# A helical minibinder against a bacterial TOBE domain

The target was a bacterial TOBE domain protein. Its binding site spanned several strands and neighbouring loops, with a mixture of charged, polar and hydrophobic side chains.

Target sequence: MISGSVTRQGIYADKKDICELYIDKDCSHYLPHEHGKKKIININIGTKTYEAGVHETKEGVVWISSVLYERNQKKVKARLVDALAAIGLRKGDPVKIKLNNDGIFSVVR

Starting minibinder, 88 residues: SEEDEVEDQMEDLFEQARAVGIDAQELARLGRLLVDVMRSASERERRRFVRRQRRFRRELQAALAAGDRERIRRILRRMDRYFRRLAQ

Folding the sequences together gives this model.
């Protein structure tokens, strides 16, 4: 079980929060990550599956991007804040993520 | 919308820039300027802005792929200057 938090990093023009999923340091090794390169995972949030970017600093801080894509698509299809709100998660909330047997991650409430 | 897409795509690139060590406070300020421009610009200015952001995005993507931190900073300074001019 991967632990993290919904972290606000800014605000969109329509006043929605820009949120990311920061991953607890002791859990970061469960996600594909590489300093300076965006890695891609598939993640279920509620009833939908997305492609999501995973970022890492040289200090080992890992987070899941504020923007989500539908699988095999080039355009942003969702904001993370909206996907999380659909399952009742908001800025400041702790989050749990599991890796399923099919290699797809899932946000767990 | 086309403006939402620009905003979202640029945020993705700012996250990549933050990951390679570009100062988070500078990126946050630039993000706030982007929002200010999008809220305050006339329709004509917004269309020009959207076109200009596609160019900045391509340049920034190339600099990130090259790992060229100085080039990233130069592009971000050009963006900052442009946003400030429009936000006045």
């Amino acid at each position: 079980m991967i632990s993290g938090s919904v972290t606000r990093q800014g605000i969109y023009a329509d006043k929605k929060d820009i949120c990311e999923l920061y991953i607890d340091k002791d859990c970061s090794h469960y996600l594909p990550h590489e300093h300076g390169k965006k890695k891609i995972i598939n993640i279920n949030i509620g009833t939908k599956t997305y492609e999501a970017g995973v970022h890492e600093t040289k200090e080992g801080v890992v987070w899941i991007s504020s923007v989500l894509y539908e699988r095999n698509q080039k355009k942003v299809k969702a904001r993370l804040v909206d996907a999380l709100a659909a399952i009742g998660l908001r800025k400041g909330d702790p989050v749990k993520i599991k890796l399923n047997n099919d290699g797809i991650f899932s946000v767990v409430r | 919308s086309e403006e939402d897409e620009v905003e979202d795509q640029m945020e993705d690139l700012f996250e990549q820039a933050r990951a390679v060590g570009i100062d988070a406070q500078e990126l946050a300020r630039l993000g706030r300027l982007l929002v200010d421009v999008m809220r305050s610009a006339s329709e004509r200015e917004r269309r020009r802005f959207v076109r200009r952001q596609r160019r900045f995005r391509r340049e920034l993507q190339a600099a990130l792929a090259a790992g060229d931190r100085e080039r990233i900073r130069r592009i971000l300074r050009r963006m900052d200057r442009y946003f400030r001019r429009l936000a006045q």

All structures and binding outcomes here came from computation, not experiment. Each design was compared with the baseline, the best design up to that point. Substitutions always refer to the binder.

## The first helix

The first design had valine in place of Asp4 and aspartate in place of Glu15. The predicted loss was large, and no reliable binding pose emerged. Asp4 had formed a salt bridge with target Arg79, while Glu15 had hydrogen-bonded to target His55, Trp63, Ser65 and Ser66. The shorter aspartate may not have reached these partners.

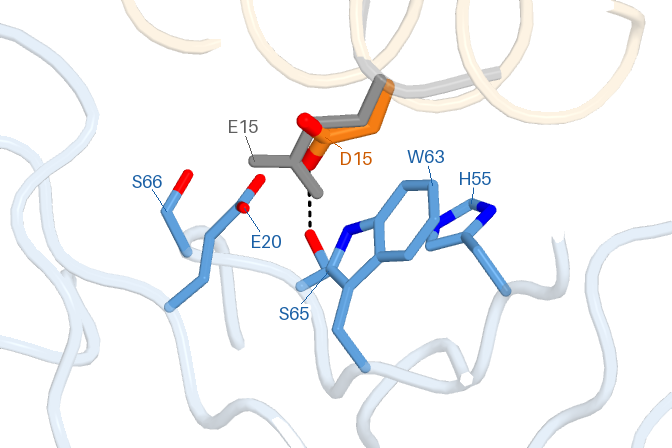
Aspartate in place of Glu15 near target His55, Trp63, Ser65 and Ser66, with the old side chain gray, the new orange and target residues blue. These views use one predicted model apiece and draw its polar contacts as dashes; the text goes by what most predictions agree on, which may be fewer bonds.

Glutamate in place of Arg18, with glycine in place of Ala19, also gave a large predicted loss and an uncertain pose. Arg18 had paired with target Glu20 and lain against Trp63. Reversing its charge probably introduced repulsion, and glycine may have loosened the helix.

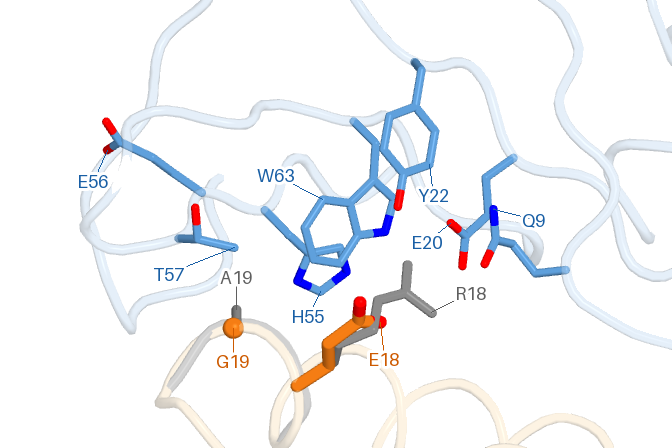
Glutamate 18 and glycine 19, overlaid on the baseline pose near target Glu20 and Trp63.

With methionine in place of Glu7 and phenylalanine in place of Asp12, the predicted effect was strongly negative, leaving no dependable pose. Glu7 had bonded to target Arg79 and the Ala13 backbone, and Asp12 to target Lys38 and Tyr69. Neither hydrophobic replacement could form salt bridges.

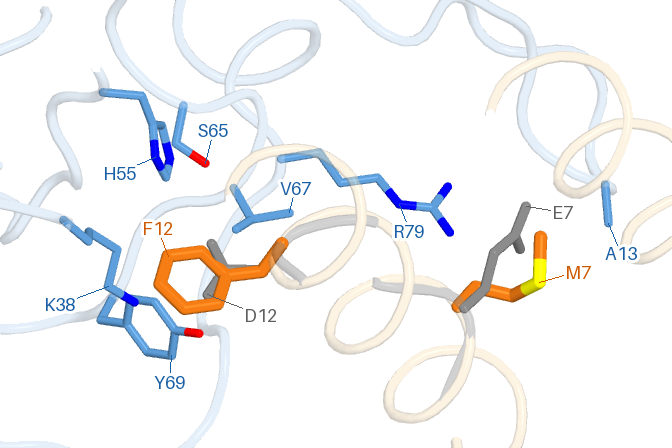
Methionine 7 and phenylalanine 12, overlaid on the baseline pose near target Ala13, Lys38, Tyr69 and Arg79.

Proline in place of Glu7 and glutamate in place of Asp12 brought a large predicted loss, again without a credible complex. Glutamate preserved the charge at position 12, so helix-breaking proline was the likelier cause.

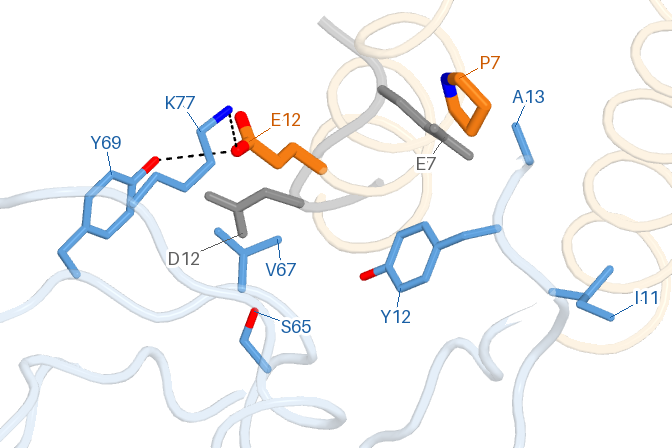
Proline 7 and glutamate 12 near target Tyr12, Ala13 and Tyr69.

The next design had methionine in place of Glu15 and threonine in place of Arg18. Its predicted loss was large and its placement uncertain. Methionine could not reproduce Glu15's hydrogen bonds, nor threonine the salt bridge to target Glu20.

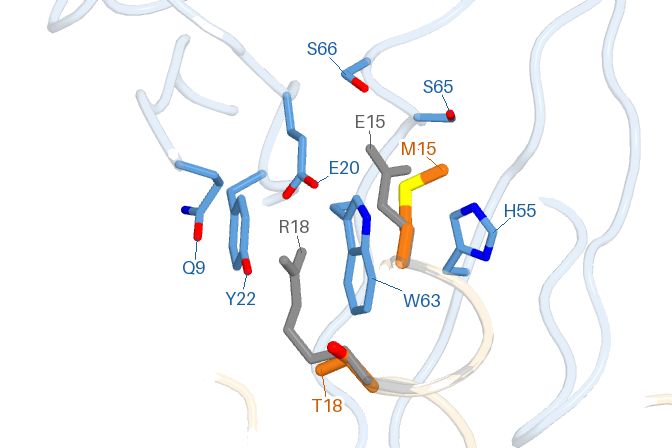
Methionine 15 and threonine 18, overlaid on the baseline pose near target Glu20, Trp63 and Ser65.

## The first helix and its neighbours

Isoleucine in place of Glu11, with arginine in place of Ala28, produced a predicted gain. Glu11 had rested on target Ile18, close to the like charge of Glu20. Isoleucine kept that packing and presumably relieved the repulsion. On the second helix, Arg28 grazed target Gln9, where alanine had made no lasting contact. Either could have helped, and both entered the baseline.

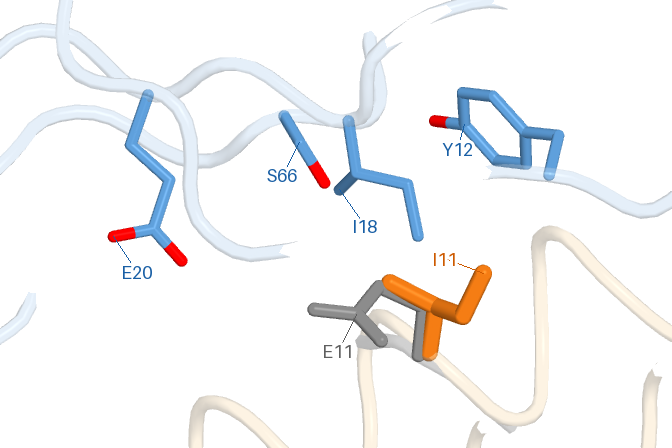
Isoleucine in place of Glu11 near target Tyr12, Ile18 and Glu20.

Leucine in place of Glu15 and lysine in place of Arg18 caused a large predicted loss, with no trustworthy pose. Leucine offered no side-chain hydrogen bonds. Lysine kept the positive charge but may have been unable to engage both target Glu20 and Tyr22, as Arg18 did in this baseline.

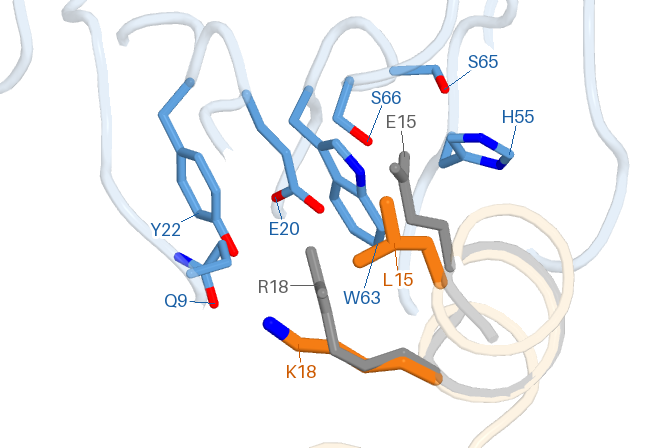
Leucine 15 and lysine 18, overlaid on the baseline pose near target Glu20, Tyr22 and Trp63.

For glycine in place of Glu5 and proline in place of Glu15, the predicted effect was negative. The binder shifted to another pose, in which Pro15 had no lasting target contact. Position 5, which had only brushed target Lys75, now made a backbone hydrogen bond to Ser66, apparently too little to replace Glu15's network.

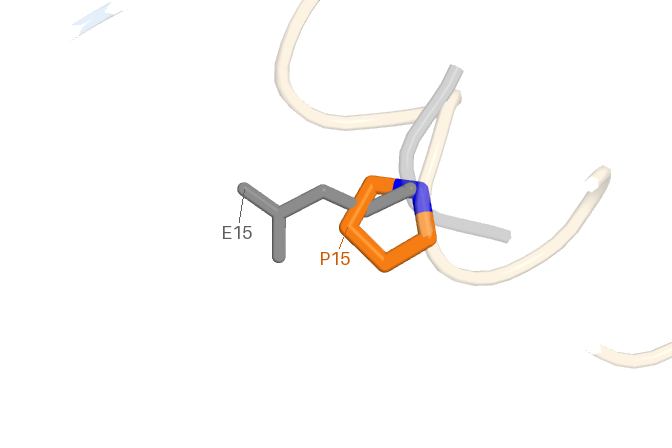
Proline in place of Glu15, with the old binder overlaid on the new pose.

A predicted loss followed from aspartate in place of Glu7 and glycine in place of Ala65. Asp7 kept the hydrogen bond to target Ala13 but lost the Tyr12 packing and Arg79 salt bridge, perhaps through its shorter reach. Binder Asp8 and Asp12 also lost contacts. Position 65, on the third helix, stayed clear of the target, though glycine could have affected the fold.

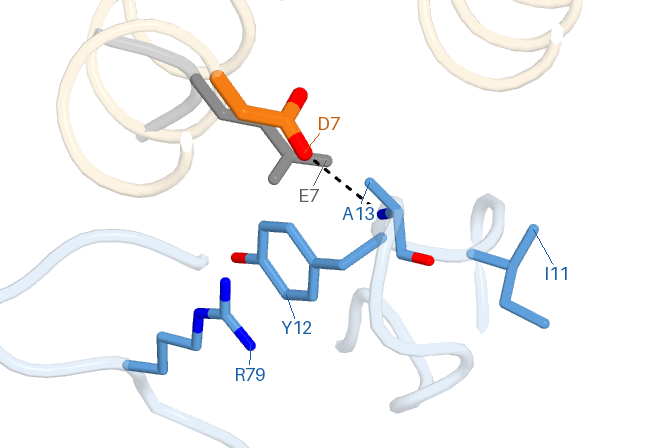
Aspartate in place of Glu7 near target Tyr12, Ala13 and Arg79.

Arginine in place of Glu5 and leucine in place of Glu7 had a negative predicted effect. Leu7 still lay against target Tyr12 but gave up the bonds to Ala13 and Arg79, and binder Arg18 lost its hydrogen bond to target Tyr22. Arg5 found no stable partner, possibly being repelled by nearby target lysines.

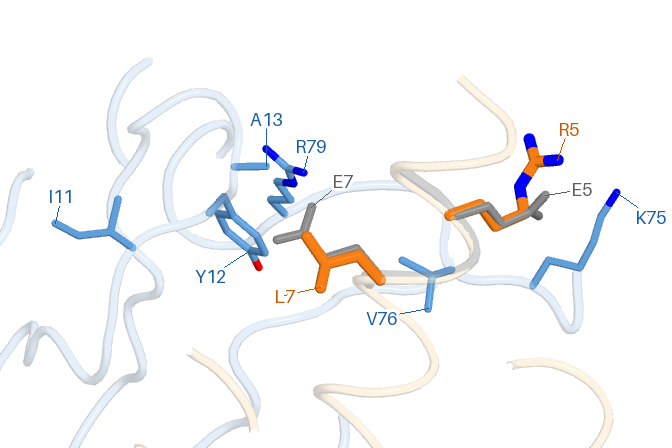
Arginine 5 and leucine 7 near target Tyr12, Ala13, Lys75 and Arg79.

Combining aspartate in place of Glu15 with glutamate in place of Arg18 gave a large predicted loss. The pose changed, and neither residue held on to the target. Retaining an acid at position 15 was not enough when it was shortened and another acid was placed opposite target Glu20.

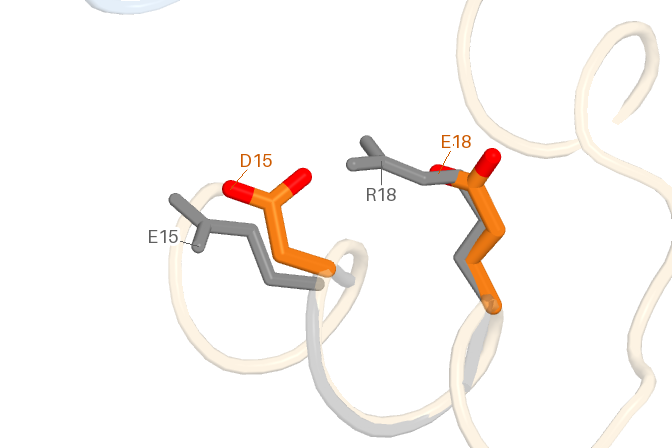
Aspartate 15 and glutamate 18, with the old binder overlaid on the new pose.

## The N-terminal turns and the middle of the first helix

With leucine in place of Asp8 and glutamate in place of Asp12, the predicted effect was positive. Asp8 had touched target Val67 and Val76 and paired with Arg79. Leucine instead packed against target Tyr12, Lys77 and Arg79, whose ring and long carbon chains can suit a hydrophobic partner. Glu12 preserved the bonds to target Lys38 and Tyr69. Binder Glu5 gained a salt bridge to target Lys77, while Glu7 lost its own to Arg79. Both substitutions were carried forward, their separate contributions unknown.

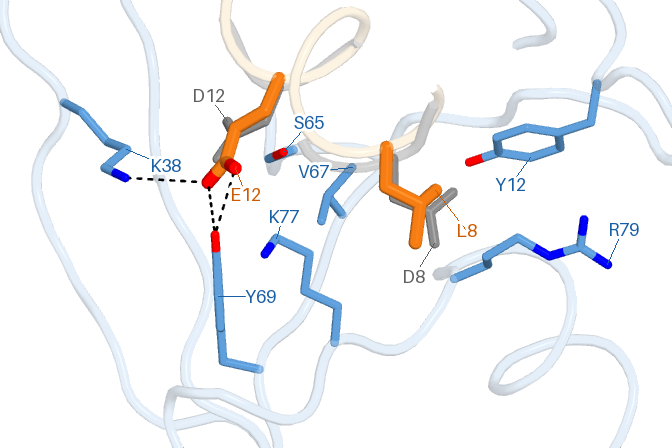
Leucine 8 and glutamate 12 near target Tyr12, Lys38, Tyr69, Lys77 and Arg79.

Glutamine in place of Glu5 and isoleucine in place of Glu7 had a roughly neutral predicted effect, so the baseline stood. Gln5 exchanged the salt bridge with target Lys77 for a hydrogen bond to its backbone and added packing on Val76. Binder Gln9 also met Lys77. These contacts may have offset Ile7's loss of target Tyr12 and Ala13.

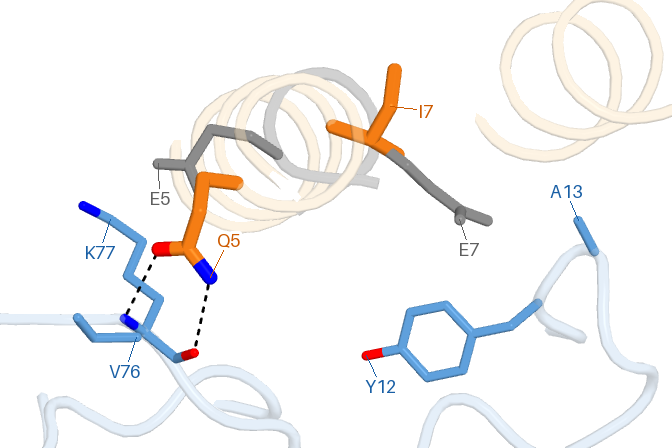
Glutamine 5 and isoleucine 7 near target Tyr12, Ala13, Val76 and Lys77.

Arginine in place of Glu5 and lysine in place of Ala19 led to a large predicted loss and no convincing pose. Arginine put a positive charge where glutamate had paired with target Lys77. Ala19 had lightly touched target His55, Trp63 and their neighbours, a space probably too tight for lysine.

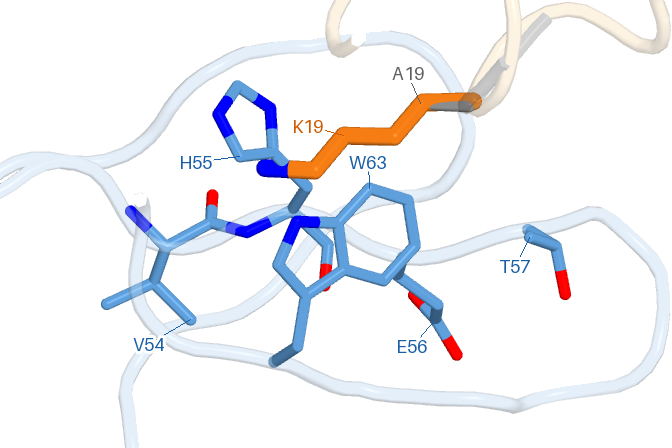
Lysine in place of Ala19, overlaid on the baseline pose near target His55, Thr57 and Trp63.

The predicted effect of glycine in place of Glu5 and arginine in place of Glu15 was strongly negative, with the pose unresolved. Glycine could not form the salt bridge to target Lys77. Arginine might have complemented target Glu20, but could not accept hydrogen bonds from Trp63 and the serines as glutamate could.

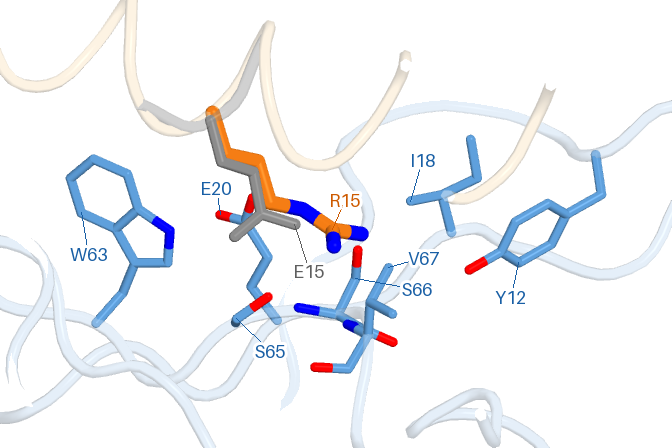
Arginine in place of Glu15, overlaid on the baseline pose near target Glu20, Trp63, Ser65 and Ser66.

## The interface rim and the second helix

Asparagine in place of Val20 and tryptophan in place of Arg39 gave a large predicted loss. Val20 had rested on target Gly36, and Arg39 on Ala13 and Lys15, despite sharing the lysine's charge. Neither replacement stayed in contact. Binder Glu15 also lost its hydrogen bond to target Trp63, suggesting that the disturbance reached the centre.

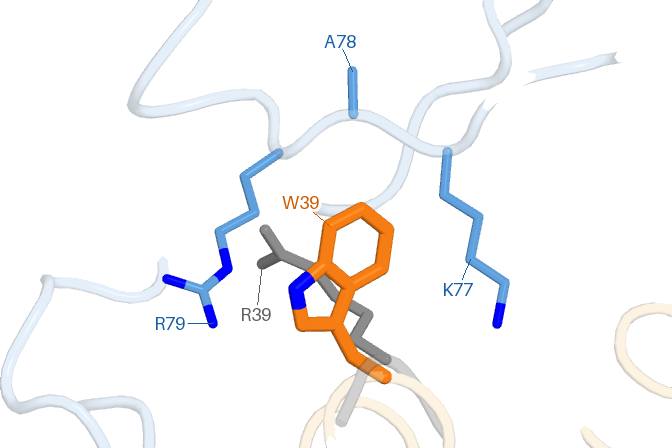
Tryptophan in place of Arg39, with the old binder overlaid on the new pose and target Lys77, Ala78 and Arg79 drawn.

Alanine in place of Val35, with leucine in place of Met38, yielded a predicted gain and became the baseline. Ala35 kept valine's contact with target Ala13 but lost Tyr12. Leu38 just reached Ala13, whereas methionine had made no sustained contact. Binder Ile11 and Arg39 also gave up some packing, so the contacts did not readily explain the gain.

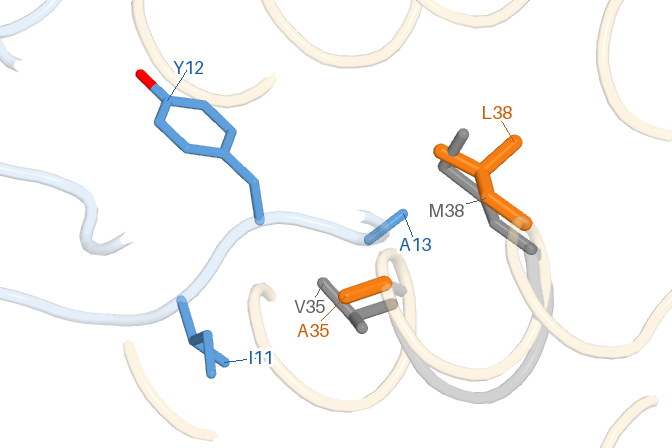
Alanine 35 and leucine 38 near target Ile11, Tyr12 and Ala13.

## The complete interface

That last design was the best overall, with a confidently modelled interface and a large predicted gain over the start. It carried Leu8, Ile11, Glu12, Arg28, Ala35 and Leu38.

Final sequence: SEEDEVELQMIELFEQARAVGIDAQELRRLGRLLADVLRSASERERRRFVRRQRRFRRELQAALAAGDRERIRRILRRMDRYFRRLAQ

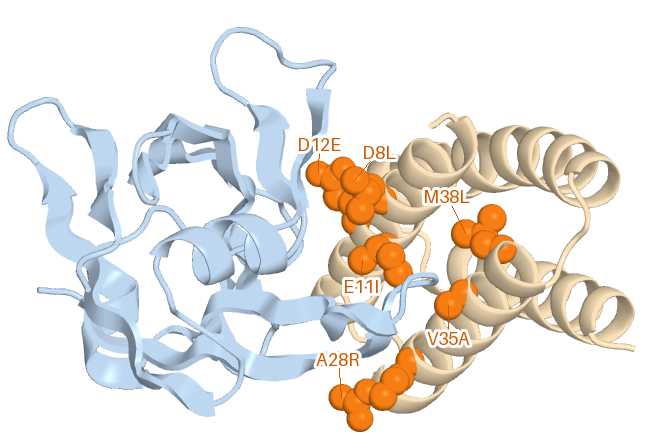
The final complex, with the target pale blue, the binder pale orange and side chains that differ from the start as orange spheres.

The predictions favored a first helix anchored by Glu15, hydrogen-bonded to target Trp63, Ser65 and Ser66, and by Arg18, engaging target Glu20 and Tyr22. Every design that altered either showed a predicted loss, although none changed one alone. They also favored an acid at binder position 12 for target Lys38 and Tyr69, and aliphatic side chains at 8 and 11 against target Tyr12 and Ile18, respectively.

Around this centre, the favored pattern was a hydrogen-bond acceptor at 5 for target Lys77, alanine at 19, valine at 20 against target Gly36, and a small residue at 35 against target Ala13. Binder Arg28 finished hydrogen-bonded to target Gln9, and Glu7 was useful but apparently replaceable. With the caution that substitutions always came in pairs, the predictions argued against proline in the first helix, positive charge at 5, negative charge at 18, and bulky replacements at 19 or 39.